# Editing a minibinder against D-galactarate dehydratase

The target is D-galactarate dehydratase from Boseongicola.

Target sequence: MRCGFGLVFAVALAACTLPTEAEVEAPEAVEIAALDAPSPPPEARRADEFDTTTEEQRKAALDPAENGVLIGRAVLTLGDPGRAGFWVESELVSQASEGRIELEDGGKSIEVALLPTSGSGRISLAALRLLEVPLTAIVEVDVFENQ

Starting binder: QKEFDFLEFLRLMREFFSNLYSLLSKFGDALDPEELAEQLKESFEKLRRLGGGSDSQAEKIIEDFLSAFRVFLKNGTPIEEFEEFMDEFFKKYQ

Modelled complex:
């Protein structure tokens, strides 16, 4: 019987495979800088407590990449306030990507993560605040996907 | 601008009001009531336009729903009971 191998296998397997499990925190899904903000505290009640983005992140989102291609128009409402960062859920994309949205009036434009959904379009609380649009609004935007 | 078909309008309306009810439950104490009323007016007008603008069916559905919605908000109805009401309300139109 292999009694001595059991203990060595457990330690060796853990040591040999440690980095694999750590990378599964899905860095590819959150490599998009627009998503890189801390989660709001569980006690959050006000909009400014849900918006954990920094001034540097907001500045970067207001200066989007110029390589976007228009992929369509979306109707968006506030998504989960507990999901931090600048994001849009839309049927216009089939995989997570970087992009930007522009308000239908040709006004503000911000960089966001574009996330797939089978439901209605959603927009993050931080994105609505950056656009200076009320949280209760129905927002129409042009959606651009970065190339 | 894109017009939704009737089933897409009902889906958007249901999701809008579910999200709005959740938002108001979380932020109700921090919101100025007069400012909230103006924001809701603009949102309802846009929802009506997306449902076909002058379509009296969409307008009536929104107004019938708002009558109940105001009562649920005023009474602080738990979101689970509000979701059950929405299931019954929208079942009538499928």
């Amino acid at each position: 019987m292999r009694c001595g191998f059991g203990l060595v296998f457990a330690v060796a397997l853990a040591a040999c495979t440690l980095p694999t499990e750590a990378e599964v925190e899905a860095p590819e899904a959150v490599e998009i800088a627009a998503l890189d903000a801390p989660s709001p505290p569980p006690e959050a009640r006000r909009a400014d407590e849900f918006d954990t983005t920094t001034e540097e992140q907001r500045k970067a989102a207001l200066d989007p990449a110029e390589n976007g291609v228009l992929i369509g128009r979306a109707v968006l409402t506030l998504g989960d306030p507990g999901r931090a960062g600048f994001w849009v859920e839309s049927e216009l994309v089939s995989q997570a990507s970087e992009g930007r949205i522009e308000l239908e009036d040709g006004g503000k434009s911000i960089e966001v993560a574009l996330l797939p959904t089978s439901g209605s379009g959603r927009i993050s609380l931080a994105a609505l605040r950056l656009l200076e649009v009320p949280l209760t609004a129905i927002v129409e935007v042009d959606v651009f996907e970065n190339q | 601008q894109k017009e939704f078909d009737f089933l897409e309008f009902l889906r958007l309306m249901r999701e809008f009001f579910s999200n709005l009810y959740s938002l108001l439950s979380k932020f109700g104490d921090a919101l100025d009531p007069e400012e909230l009323a103006e924001q809701l007016k603009e949102s309802f007008e846009k929802l009506r336009r997306l449902g076909g603008g002058s379509d009296s069916q969409a307008e009536k559905i929104i107004e019938d729903f708002l009558s109940a919605f105001r009562v649920f908000l005023k009474n602080g109805t738990p979101i689970e009971e509000f979701e059950e009401f929405m299931d019954e309300f929208f079942k009538k139109y499928q």

All structures and binding effects here are computed predictions, not experimental measurements.

## K26D and K46S

The binder's K26, in helix 1, grazes target R45, F50 and P81. Its K46, in helix 2, rests against target I138 and hydrogen-bonds to that residue's backbone. Where does the K26D and K46S variant stand against its parent, the best design so far?

It is predicted to fall behind, so the starting design stays. No reliable bound structure emerges. Serine may be too short to replace lysine's contacts, though K26D could also be responsible.

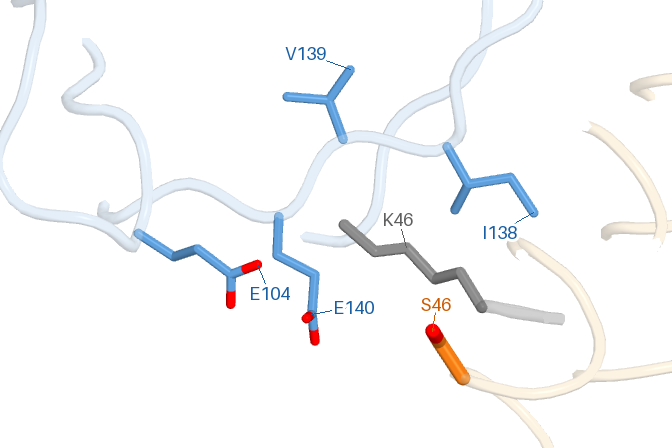
K46S is shown with the old side chain gray, the new one orange and target E104, I138, V139 and E140 blue. Dashes in these pictures mark polar contacts in a single prediction; the text follows the consensus of the predictions, so the two can differ.

## Q39I and L50F

In binder helix 2, Q39 touches target P134 and hydrogen-bonds to T136, while L50 brushes target V75, I138 and E140. Do Q39I and L50F make the binder stickier?

No, it is predicted to be less sticky, and both edits are dropped. Its placement is uncertain, but isoleucine cannot supply glutamine's side-chain hydrogen bond, a plausible cost.

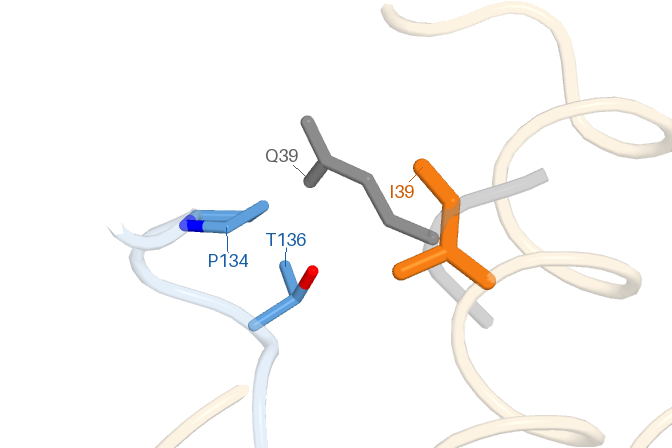
Q39I is shown beside target P134 and T136.

## L23M and S43D

Binder L23 lies against target L78, and binder S43 hydrogen-bonds to the backbone of target T136. What do L23M and S43D do to binding?

They weaken predicted binding, so the parent stays. Without a dependable structure, one can only suspect that charged aspartate suits this backbone less well than a hydroxyl does.

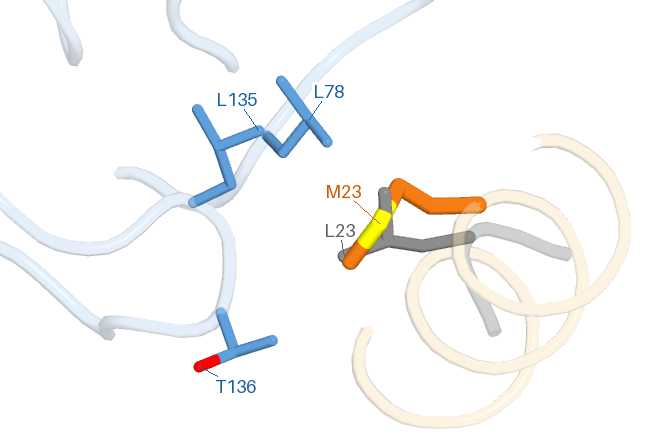
L23M is shown with target L78, L135 and T136.

## R11G, E15Y and K46R

Binder R11 and E15 form salt bridges with target E91 and R122, respectively. E15 also touches and hydrogen-bonds to target S120, while binder K46 holds target I138. Are R11G, E15Y and K46R bad news for binding?

Yes, modelled binding suffers, and none is kept. The new contacts cannot be assigned, but removing the charges behind those salt bridges is a likely cause.

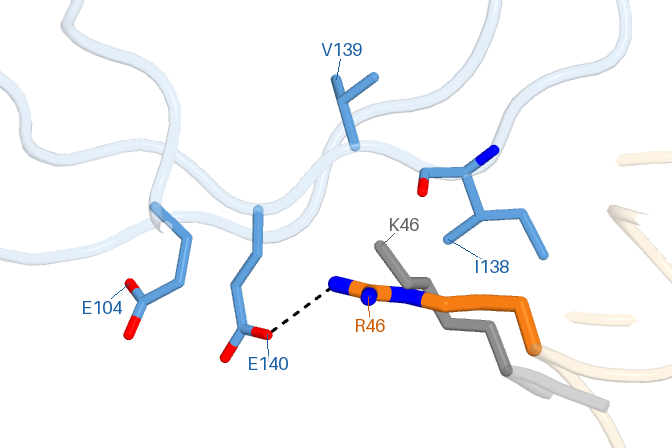
K46R is shown near target E104, I138 and E140.

## F16Y, F27Y and L50F

Binder F16 meets target I138, and binder F27 nestles among target R45, R46, A47, F50 and L125. Binder L50 makes only glancing contact. Do F16Y, F27Y and L50F reduce the binder's hold?

No, the predicted hold is about the same, and the parent stays. Y16 adds a hydrogen bond to target T136's backbone, Y27 touches target F50 and P81 and bonds to D80, and the binder's new F50 meets target E140. Binder F4 leaves target V75, so gains and losses may cancel.

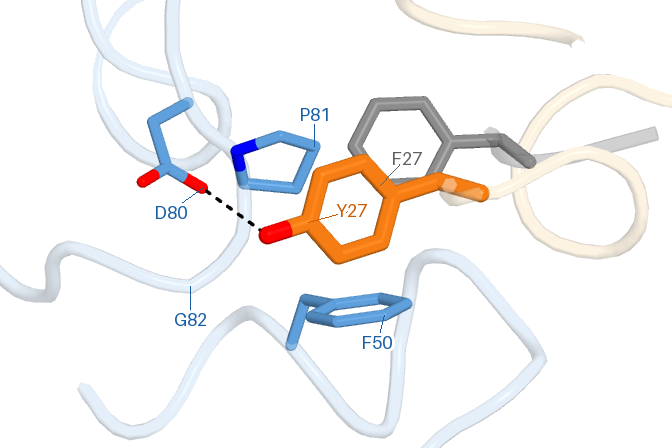
F27Y is shown with target F50, D80 and P81.

## F4Q, R11K and L47E

The binder's loop residue F4 covers target V75, its R11 pairs with target E91, and its L47 presses against target I138. Where do F4Q, R11K and L47E leave the variant?

It trails the parent in predicted binding and is set aside. No trustworthy arrangement is found, but polar replacements for F4 and L47 probably suit those hydrophobic partners poorly.

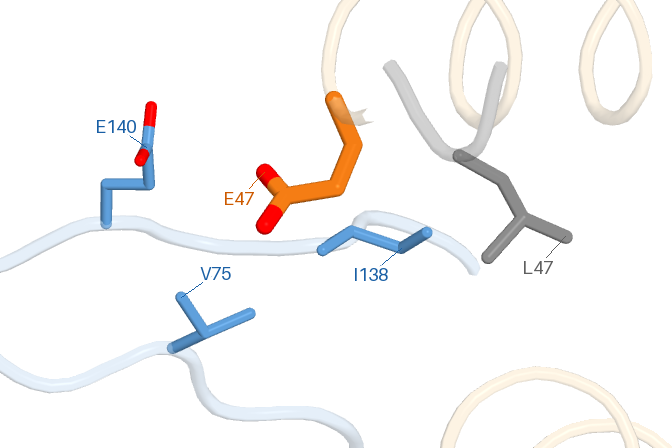
L47E is shown near target V75, I138 and E140.

## L20D and L23F

In binder helix 1, L20 skims target T136 and L23 contacts target L78. Do L20D and L23F make the binder stickier?

No, it is expected to be less sticky, and the parent remains. The bound geometry is unresolved. Burying aspartate's charge or fitting a larger ring could each be costly.

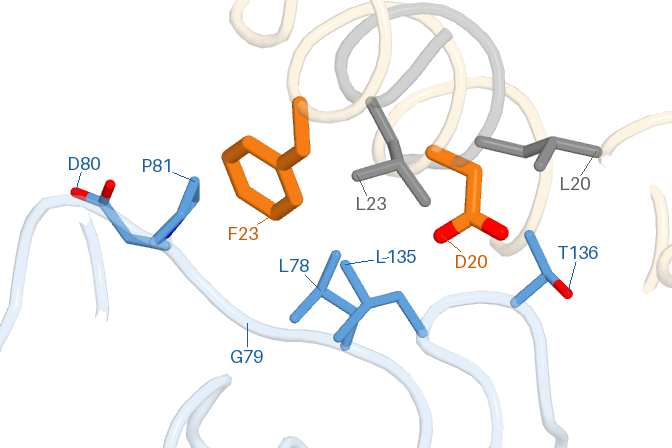
L20D and L23F are shown with target L78, P81, L135 and T136.

## S43W and R49N

In binder helix 2, S43 bonds to target T136's backbone, while R49 has no lasting partner on the target. What do S43W and R49N do to binding?

They weaken computed binding and are discarded. Although no clear complex emerges, this result and the S43D trial suggest that position 43 prefers a small, neutral side chain. Neither isolates it.

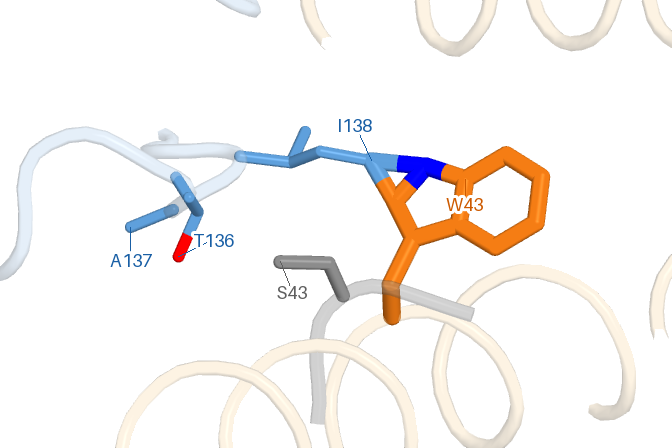
S43W is shown beside target T136, A137 and I138.

## Q39R, K46R and L47G

Binder Q39 engages target P134 and T136, while binder K46 and L47 both contact target I138. Are Q39R, K46R and L47G bad news?

Yes, predicted binding suffers, so the parent stays. The variant cannot be placed with confidence. Glycine removes a packing side chain and tends to destabilize helices, which may contribute.

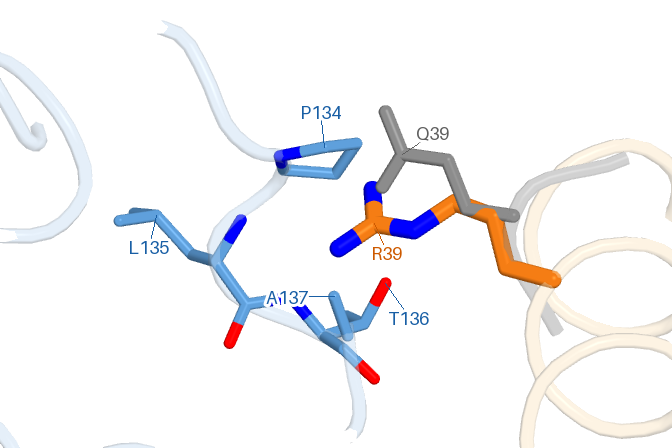
Q39R is shown with target P134, L135 and T136.

## K2I, E15N and N19S

The binder's loop residue K2 has no stable target contact. In helix 1, E15 engages target S120 and R122, while N19 touches target L78 and bonds to its backbone. Do K2I, E15N and N19S loosen the hold?

No, the predicted hold becomes far firmer, and this variant becomes the parent. I2 lies along target strand residues R73, A74 and V75. N15 trades the salt bridge for hydrogen bonds to target R122, and S19 keeps its L78 contacts while bonding to target T77 and R122. Binder F16 and L40 also gain packing against target T77 and T136, respectively. Added nonpolar contact and a richer polar network may both help, but no edit can be credited alone.

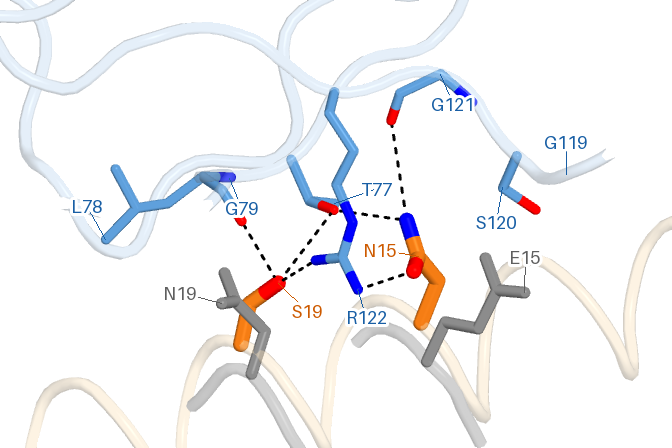
E15N and N19S are shown with target T77, L78, S120 and R122.

## F4M and L12M

Binder F4 and L12, the latter in helix 1, both rest on target V75. Where does the F4M and L12M variant stand?

It is roughly level with the parent in predicted binding and is not adopted. Both methionines keep V75 contact, and M12 adds packing with target I138 and a backbone hydrogen bond to S120. Binder L23 loses target L78. Methionine seems an adequate hydrophobic substitute here.

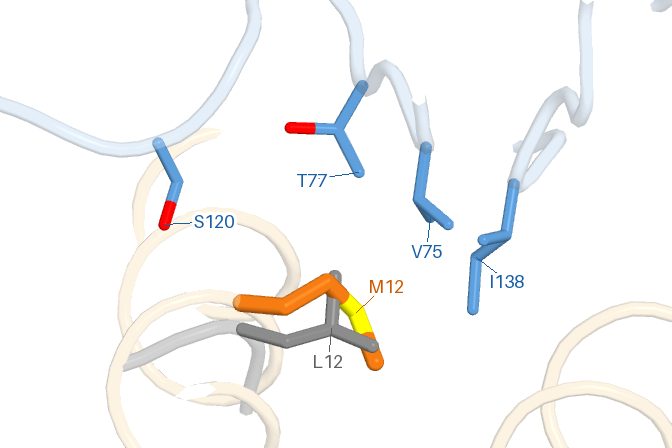
L12M is shown among target V75, T77, S120 and I138.

## L20I and L47F

Binder L20 only brushes target T136, while binder L47 sits against target I138. Do L20I and L47F make the binder stickier?

No, it is predicted to be far less sticky, and both are dropped. I20 packs against T136 and F47 against I138, yet binder N15 loses its backbone bond to target R122, Q39 its contact with target P134, and K46 a salt bridge to target E140. The altered shapes may nudge the helices out of position.

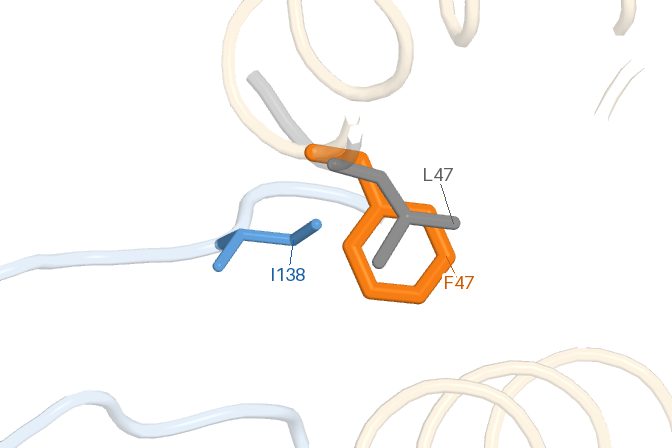
L47F is shown beside target I138.

## N15Q and E42I

Binder N15 touches target S120 and R122 and hydrogen-bonds to the latter. Binder E42, in helix 2, has no consistent target contact. What do N15Q and E42I do to binding?

They strengthen predicted binding, and both are carried forward. Q15 bonds to the backbones of target V75 and G121, touches T77 and S120, and keeps its backbone bond to R122. Binder F27 gains target P81, while binder L12 loses target V75. Glutamine's longer reach is a plausible explanation, though I42, still without a target partner, could act indirectly.

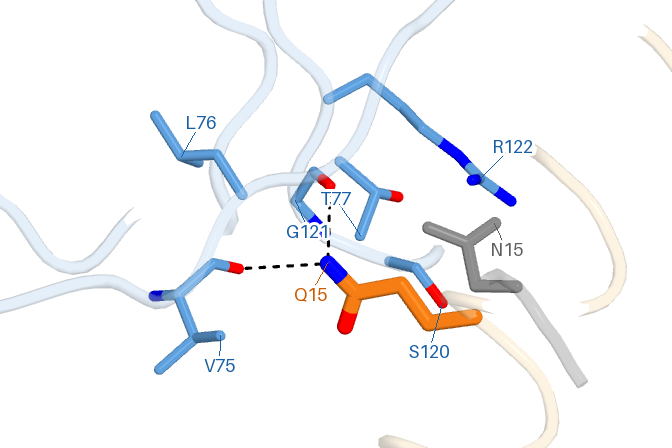
N15Q is shown with target V75, T77, S120, G121 and R122.

## F4L and F16Y

Binder F4 contacts target V75, and binder F16 lies against target T77 and I138. Are F4L and F16Y bad news for binding?

No, predicted binding rises, making this the new parent. Y16 retains the ring's packing and bonds to target T136's backbone, while L4 has no persistent contact. Binder I2 gains target E140 and binder R11 gains target S118 and G119, although binder Q15 loses target V75, T77 and G121. The added hydroxyl may help, but F16Y also appears in an earlier neutral trial, so context or F4L may matter.

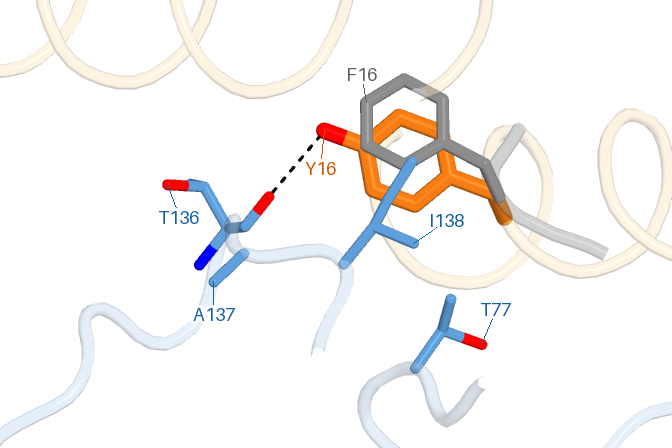
F16Y is shown with target T77, T136 and I138.

## S18D and A37L

Neither S18 in binder helix 1 nor A37 in helix 2 steadily touches the target. Do S18D and A37L reduce the hold?

Yes, the modelled hold is reduced, and the parent stays. D18 forms a salt bridge with target R122, L37 finds no partner, and binder Q15 regains target T77 and G121. However, binder I2 loses target A74, and binder R11 loses target S118 and G119. These losses may outweigh the gains, but the contacts do not settle the cause.

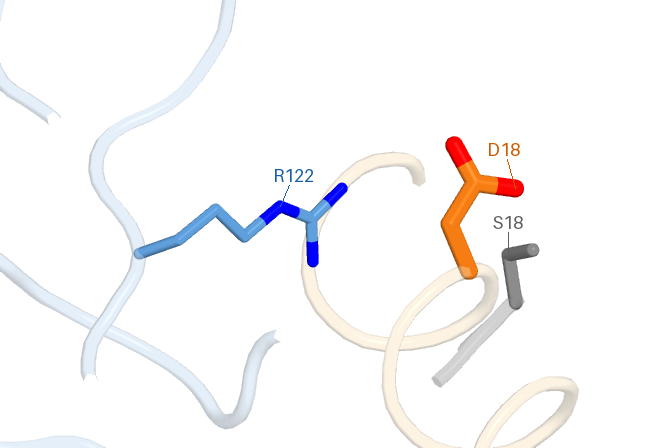
S18D is shown beside target R122.

## What this target wants from a binder

The best design carries K2I, F4L, E15Q, F16Y, N19S and E42I. It is predicted to bind far better than the start, with a confidently modelled interface.

Final binder: QIELDFLEFLRLMRQYFSSLYSLLSKFGDALDPEELAEQLKISFEKLRRLGGGSDSQAEKIIEDFLSAFRVFLKNGTPIEEFEEFMDEFFKKYQ

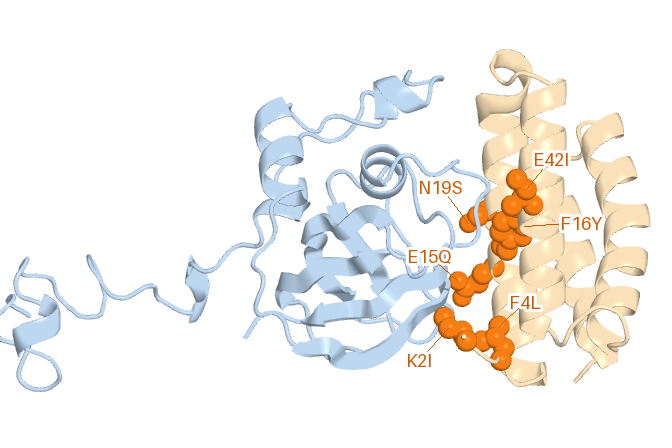
The final complex is shown with the target pale blue, the binder pale orange and side chains that differ from the start as orange spheres.

The predictions favor hydrophobic binder residues over the target's nonpolar patches: I2, L12 and L50 at target V75, L23 at target L78, L47 at target I138, and F27 near target F50 and L125.

They also favor neutral hydrogen-bonding side chains along the target's loops. Binder Q15 and S19 together engage target S120, R122 and L78, while binder Y16, Q39 and a small S43 bond to target T136. Positive charges complete the interface, with binder R11 facing target E91 and binder K46 and R49 facing target E140.

Because edits come in groups, the warnings are tentative. The predictions disfavor variants with acidic residues at binder positions 18, 20, 43 or 47, bulky rings at 15, 23, 43 or 47, or replacements for R11, Q39 or K46. A new contact, even a salt bridge, does not guarantee stronger predicted binding.